A minibinder for Trichinella PSF2

The target is the probable DNA replication complex GINS protein PSF2 from Trichinella. All structures and binding outcomes here are computed, not measured.

The target sequence is: MEIEEAEFLAEKQIIEMLPNFKAPVLNLMTVTVGPFNPGVVTKAPLWLALLLCEQNRCRILPPSWLNVESLTEIRSAERAAPIFTKLPNPCFFEISTIILQKFSIEVPNADAVKALFHDILDIRMAKLDSSISAFFGSGSAHAVVNNLTSFEIIRIRSFLSDSLSRLNTLEMSANVNPFTVASASTSTSSTN

Our starting binder is: SMEEVRIERRIMMLLGQLMKAIHDLEGKDKNGQPVSLADVQAGKQLVKEIQELLDELEEVMAQ

Predicted starting complex, target first:
Amino acid sequence: MEIEEAEFLAEKQIIEMLPNFKAPVLNLMTVTVGPFNPGVVTKAPLWLALLLCEQNRCRILPPSWLNVESLTEIRSAERAAPIFTKLPNPCFFEISTIILQKFSIEVPNADAVKALFHDILDIRMAKLDSSISAFFGSGSAHAVVNNLTSFEIIRIRSFLSDSLSRLNTLEMSANVNPFTVASASTSTSSTN
Amino acid sequence: SMEEVRIERRIMMLLGQLMKAIHDLEGKDKNGQPVSLADVQAGKQLVKEIQELLDELEEVMAQ
């Protein structure tokens, strides 16, 4: 997942930050933010926190779930469950990618957290593949999938793009040999 | 929500149908058997329907 894509997808998610400035409550067009006080943990949309960090006006803090203890529990629950578990945030993978890539100094034991994050990602990808394959093999309506995140939706869209390419290839093959069907069924009188 | 679950279930069911349709068509093509253009177009319609459901799901998730 590209970092710029993750920032766009998660831009409205609320995160915690530490401002280094003072400002009153601001009523922005779509959201109310603040008040901001130096060194006081403040909730803000990710887009604003990233902008302020770019200006050196704040430090972004990792979410309360982005740590070894919480991710170990999330990994265990995801391994045990037959379906997708509910993750702490609909943009769990995007936020984790951004923080671990750009703000890892803020994450204690960041290398262990990265390993746990990738384990969870791999488990969810394997479940998505298995769920799709279950419908292929059995056609069963009992393979219930819920708790999809934006990450799984993007993966499904990629699968659809690949599927359309395969169908276009099949269409071109069928058009190249429109008379092969007729020849095979009615007029195979010639020999060599 | 109940609406999200219903949309998610429909997406997965249609994905299974799409996989099966492509598998069968590619199998016919590989074996030199005739590939129906109507079946190919039905597969493309499945892709379009799933894309529309994903758009609907994203709208529901944003509410």

The site is a largely hydrophobic helical surface, including Ile132, Phe135, Phe136 and the stretch from Ile153 to Asn175, bordered by a loop around Val145. The binder lays two helices against it. Swaps are always in the binder, and three-letter names denote target residues unless I say otherwise. The parent sequence means the best design so far.

We begin with lysine 20 to arginine, where the lysine rests on Phe136. Predicted recognition of the target equals that of the parent sequence. Arginine hydrogen-bonds to the backbone of Phe135 and Phe136, but such bonds may gain little over bonds to water. Lysine stays.

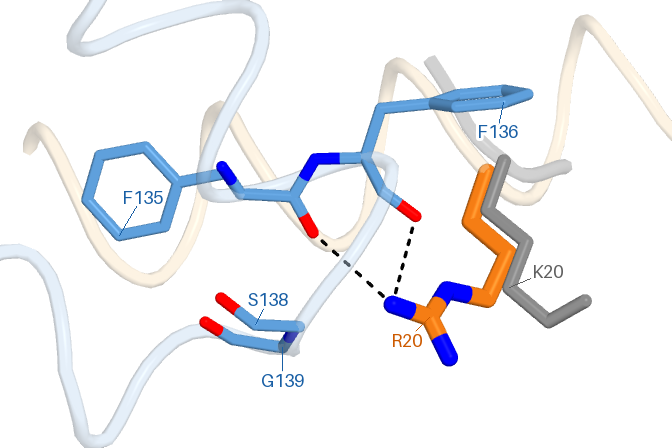
Lysine 20 to arginine near Phe135 and Phe136, with the old side chain gray, the new one orange and target residues blue. Dashes in these pictures mark polar contacts in a single prediction; the description keeps to bonds found in a majority of the models.

Next come leucine 15 to phenylalanine, proline 34 to tyrosine and leucine 57 to serine. Leucine 15 touches Ile132, Ile156 and Phe159, leucine 57 touches Ile153, and the proline makes no lasting contact. The target is expected to find this an unchanged partner, so we move on without it. The phenylalanine also reaches Leu160 while serine nearly loses Ile153, perhaps an even trade.

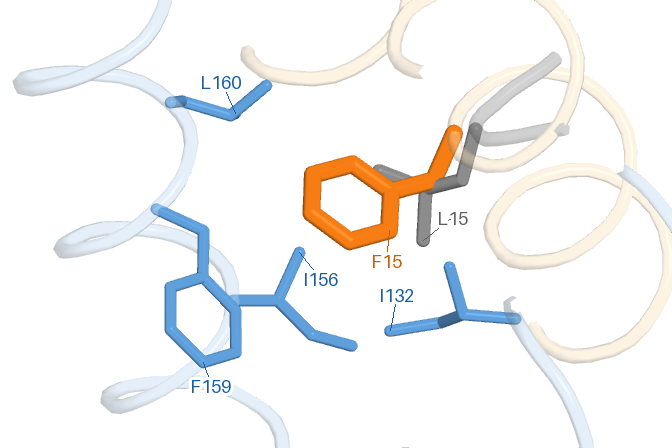
Leucine 15 to phenylalanine among Ile132, Ile156, Phe159 and Leu160.

Now take leucine 37 to phenylalanine, isoleucine 50 to valine and leucine 57 to valine. The first lies against Glu171, Ala174 and Asn175, the others against Leu160 and Ile153 respectively. This mutant should bind just as the parent sequence does, and is set aside. The ring loses Ala174, but both valines keep their partners, suggesting that smaller hydrophobic groups suffice there.

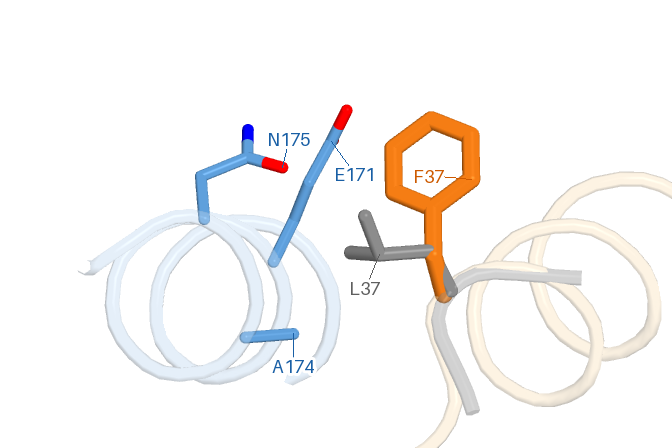
Leucine 37 to phenylalanine beside Glu171, Ala174 and Asn175.

Methionine 13 to glutamine changes a residue lying on Phe135. Binding is likely to be better, and this becomes the parent sequence. Glutamine only grazes Phe135, so contacts do not explain the gain; a partly exposed position may simply suit a polar group.

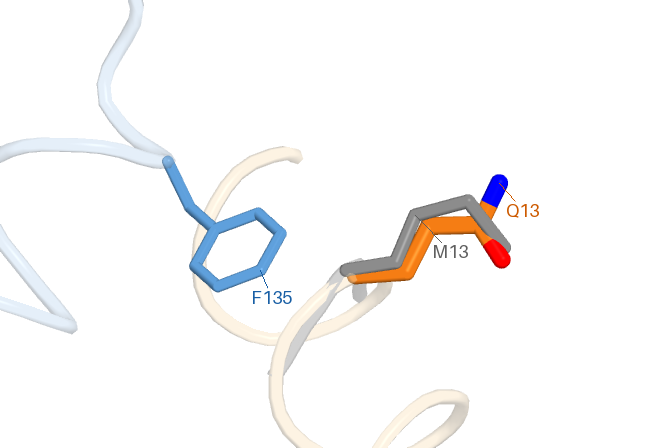
Methionine 13 to glutamine beside Phe135.

We then combine glutamate 8 to lysine, leucine 15 to alanine and aspartate 29 to tyrosine. The glutamate bonds to the backbone of Asn147 and Leu148, the leucine meets Ile156 and Phe159, and the aspartate touches Leu170 and bonds to Ser173. Predicted recognition matches the parent sequence, which stays. Lysine trades Asn147 for Ser150, alanine touches only Ile132, and tyrosine lies on Leu170 and Ser173. Gains and losses may cancel.

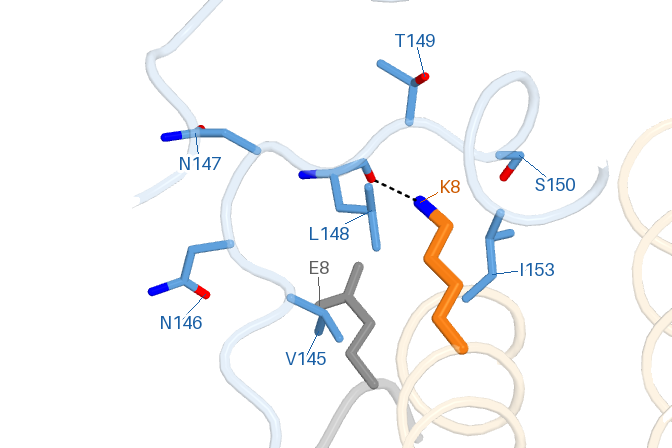
Glutamate 8 to lysine near Asn147, Leu148 and Ser150.

Consider leucine 25 to glutamate, aspartate 55 to alanine, leucine 57 to valine and glutamate 58 to glutamine. The leucines cover Leu170 and Ile153, and both acids form salt bridges with Arg157. The target is predicted to find this a looser partner, and we drop it. The binder shifts, position 25 leaves Leu170, and the salt bridges give way to a hydrogen bond from glutamine. Lost charge pairing and lost hydrophobic cover are both plausible causes.

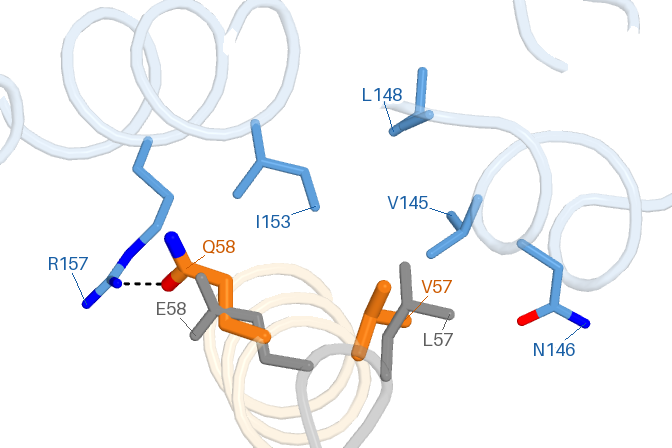
Glutamate 58 to glutamine and leucine 57 to valine near Ile153 and Arg157.

Another variant carries valine 5 to methionine, glutamate 8 to glutamine, methionine 19 to leucine and valine 47 to isoleucine. Both valines only skim the target, the glutamate holds the loop backbone, and the methionine touches Ile132, Phe136 and Phe159. It should bind more avidly, and becomes the parent sequence. Methionine 5 reaches Asn146, glutamine adds a hydrogen bond to it, and isoleucine settles on Leu160, Ser163 and Leu164, though leucine loses Ile132. A closer fit probably helps, but no single swap can claim it.

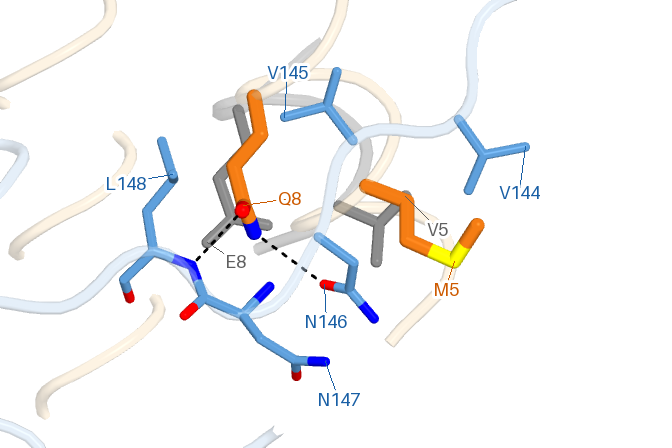
Glutamate 8 to glutamine and valine 5 to methionine along the loop from Val144 to Leu148.

Next are methionine 5 to glutamine, glutamine 13 to leucine and valine 35 to isoleucine, at residues touching Asn146, Phe135 and, faintly, Ala174. Binding is likely to be poorer, so none is kept. Positions 5 and 13 retain their partners and isoleucine rests on Leu170 and Ala174, but the binder's Gln8 loses its bond to Asn146. That loss, or a hydrophobic group returning to position 13, could be responsible.

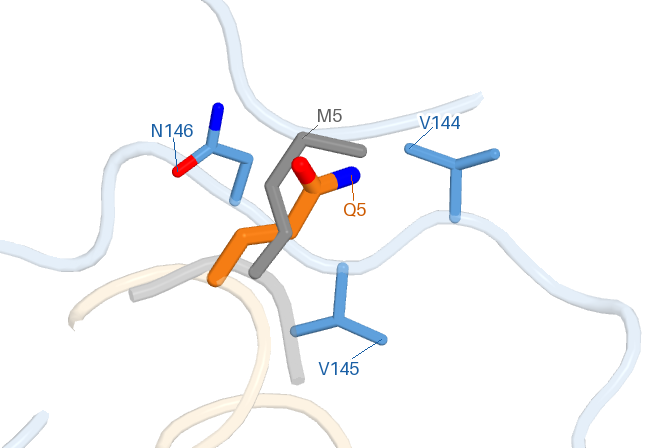
Methionine 5 to glutamine beside Val144, Val145 and Asn146.

Now we try arginine 9 to asparagine, methionine 12 to phenylalanine and isoleucine 22 to phenylalanine. The arginine touches His142, the isoleucine Ser163 and Leu167, and the methionine sits among Leu128, Ser131, Ile132, Phe135 and Val145. Predicted recognition improves, giving a new parent sequence. Asparagine bonds to the Val145 backbone, phenylalanine 12 additionally reaches Leu148 and Ile156, and phenylalanine 22 adds Arg166. Filling the hydrophobic pocket around position 12 is an attractive explanation, though the swaps arrive together.

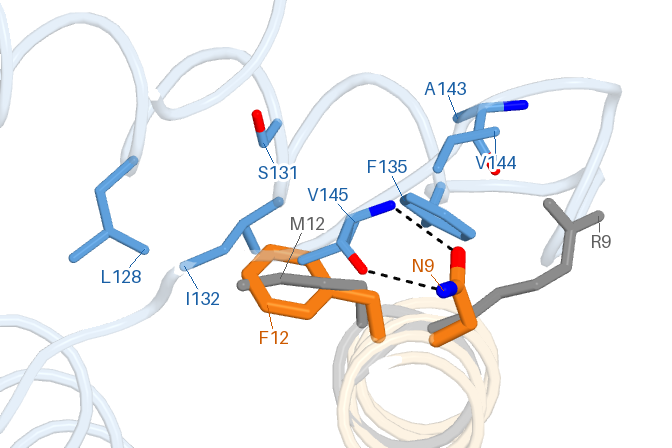
Methionine 12 to phenylalanine and arginine 9 to asparagine near Leu128, Ile132, Phe135 and Val145.

Then come glutamine 8 to glutamate, leucine 19 to isoleucine and glutamine 51 to glutamate. Glutamine 8 bonds to the loop, the leucine touches Ile132, Phe136 and Phe159, and glutamine 51 brushes Arg157 and Leu160. The target should find this an unchanged partner, and the parent sequence stands. Bonds to Asn146 and Asn147 disappear, as does the Phe159 contact, so these seem dispensable here.

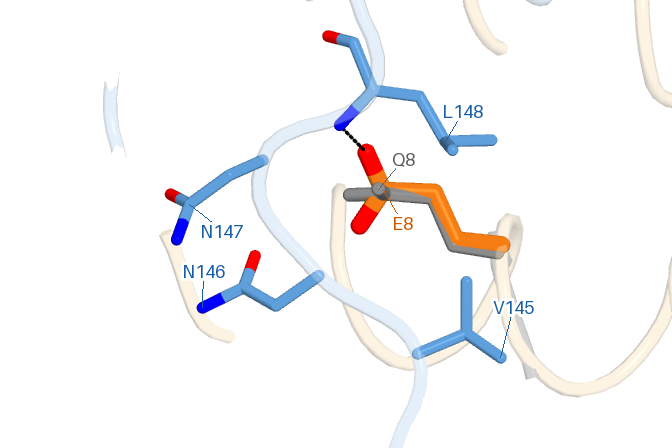
Glutamine 8 to glutamate beside Val145, Asn146, Asn147 and Leu148.

Leucine 54 to tryptophan replaces a side chain nestled against Ile153, Ile156 and Arg157. This mutant should bind far less avidly, and is discarded. Tryptophan keeps both isoleucines but loses Arg157, while binder positions 57 and 58 leave Ile153 and position 61 leaves Thr149. The bulky ring probably props the helix end away.

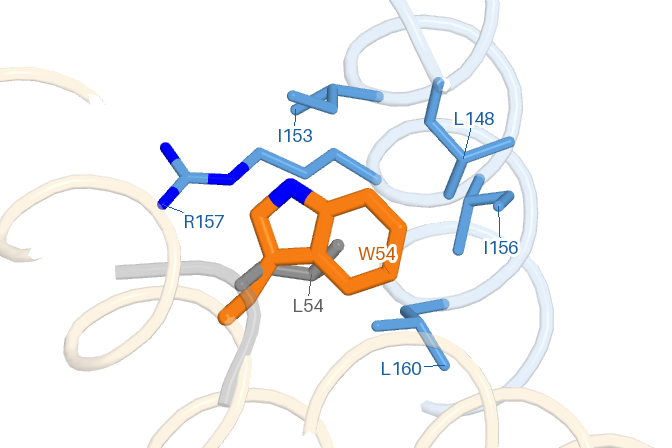
Leucine 54 to tryptophan near Ile153, Ile156 and Arg157.

Now take methionine 5 to valine, glutamine 8 to glutamate, asparagine 9 to arginine and phenylalanine 12 to methionine, restoring starting residues where the binder holds the loop and pocket. Binding is likely to be much poorer, so the parent sequence stays. Valine and arginine hardly reach the loop, and methionine keeps only Phe135 and Val145. Since glutamate 8 was tolerated earlier, suspicion falls mainly on the other swaps.

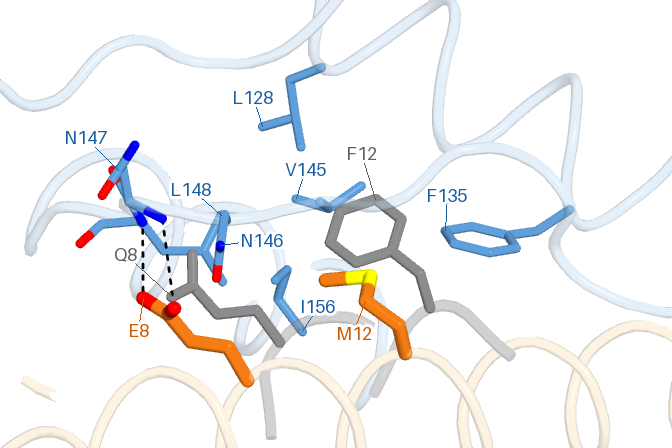
Phenylalanine 12 to methionine and glutamine 8 to glutamate near Phe135 and the loop from Val145 to Leu148.

We turn to phenylalanine 12 to valine, glycine 32 to serine and leucine 54 to tyrosine. The phenylalanine fills the pocket, the glycine has no stable contact, and the leucine adjoins Ile153, Ile156 and Arg157. Predicted recognition is far poorer, and we keep none of them. The binder moves, valine meets only Ala141 and Val145, and tyrosine bonds to the Val144 backbone. An emptied pocket and another large ring at 54 may both contribute.

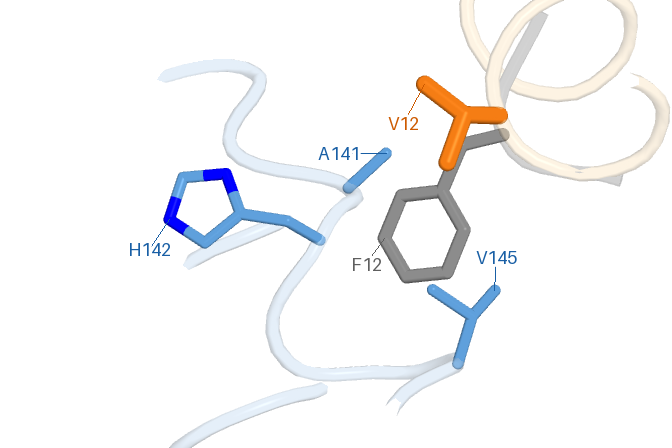
Phenylalanine 12 to valine near Ala141, His142 and Val145, with the old binder laid onto the new pose.

Consider glutamate 26 to glutamine, glutamine 41 to asparagine and isoleucine 47 to valine. These residues respectively pair with Arg166, bond to Glu171, and touch Leu160, Ser163 and Leu164. The target is expected to find this an unchanged partner, and the parent sequence remains. Both polar links go and valine retains only Leu160, suggesting these contacts contribute little.

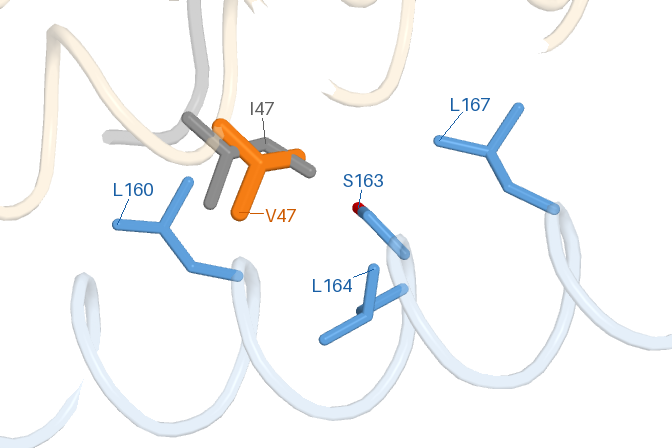
Isoleucine 47 to valine near Leu160, Ser163 and Leu164.

Leucine 19 to methionine revisits the residue against Ile132, Phe136 and Phe159. This mutant should bind as the parent sequence does, so leucine stays. Methionine, like isoleucine, loses Phe159 but keeps the other two, which appears to be enough.

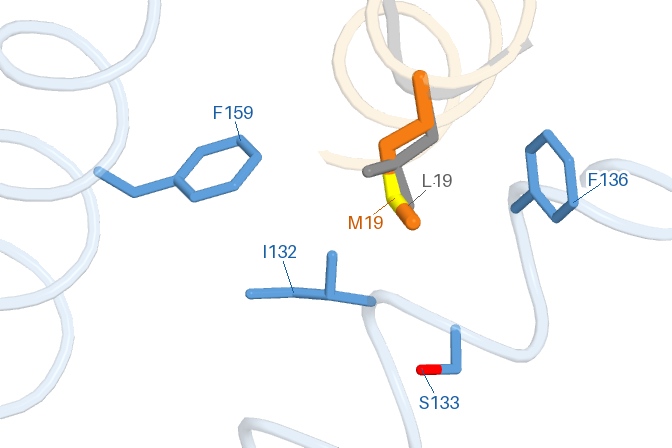
Leucine 19 to methionine among Ile132, Phe136 and Phe159.

The best design is therefore the one formed when asparagine 9 and the two phenylalanines joined the earlier accepted swaps. It is predicted to bind far better than the start, with a confidently modelled interface.

Its sequence is: SMEEMRIQNRIFQLLGQLLKAFHDLEGKDKNGQPVSLADVQAGKQLIKEIQELLDELEEVMAQ

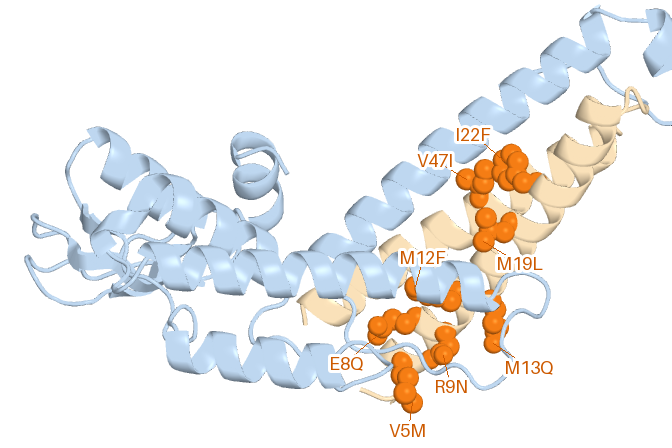
The final complex, with the target pale blue, the binder pale orange and side chains that differ from the start as orange spheres.

So what does this target want? The predictions favor phenylalanine at binder position 12, between Ile132, Phe135 and Val145, and leucine at 54, against Ile153 and Ile156. They favor polar glutamine at 13 and, on evidence from grouped swaps, methionine at 5 and asparagine at 9 along the loop, with phenylalanine at 22 over Leu167. Position 19 accepts several medium-sized hydrophobic residues. The models argue against large rings at 54 and, less directly, against shrinking position 12 or giving up both the leucine on Leu170 and the acids facing Arg157.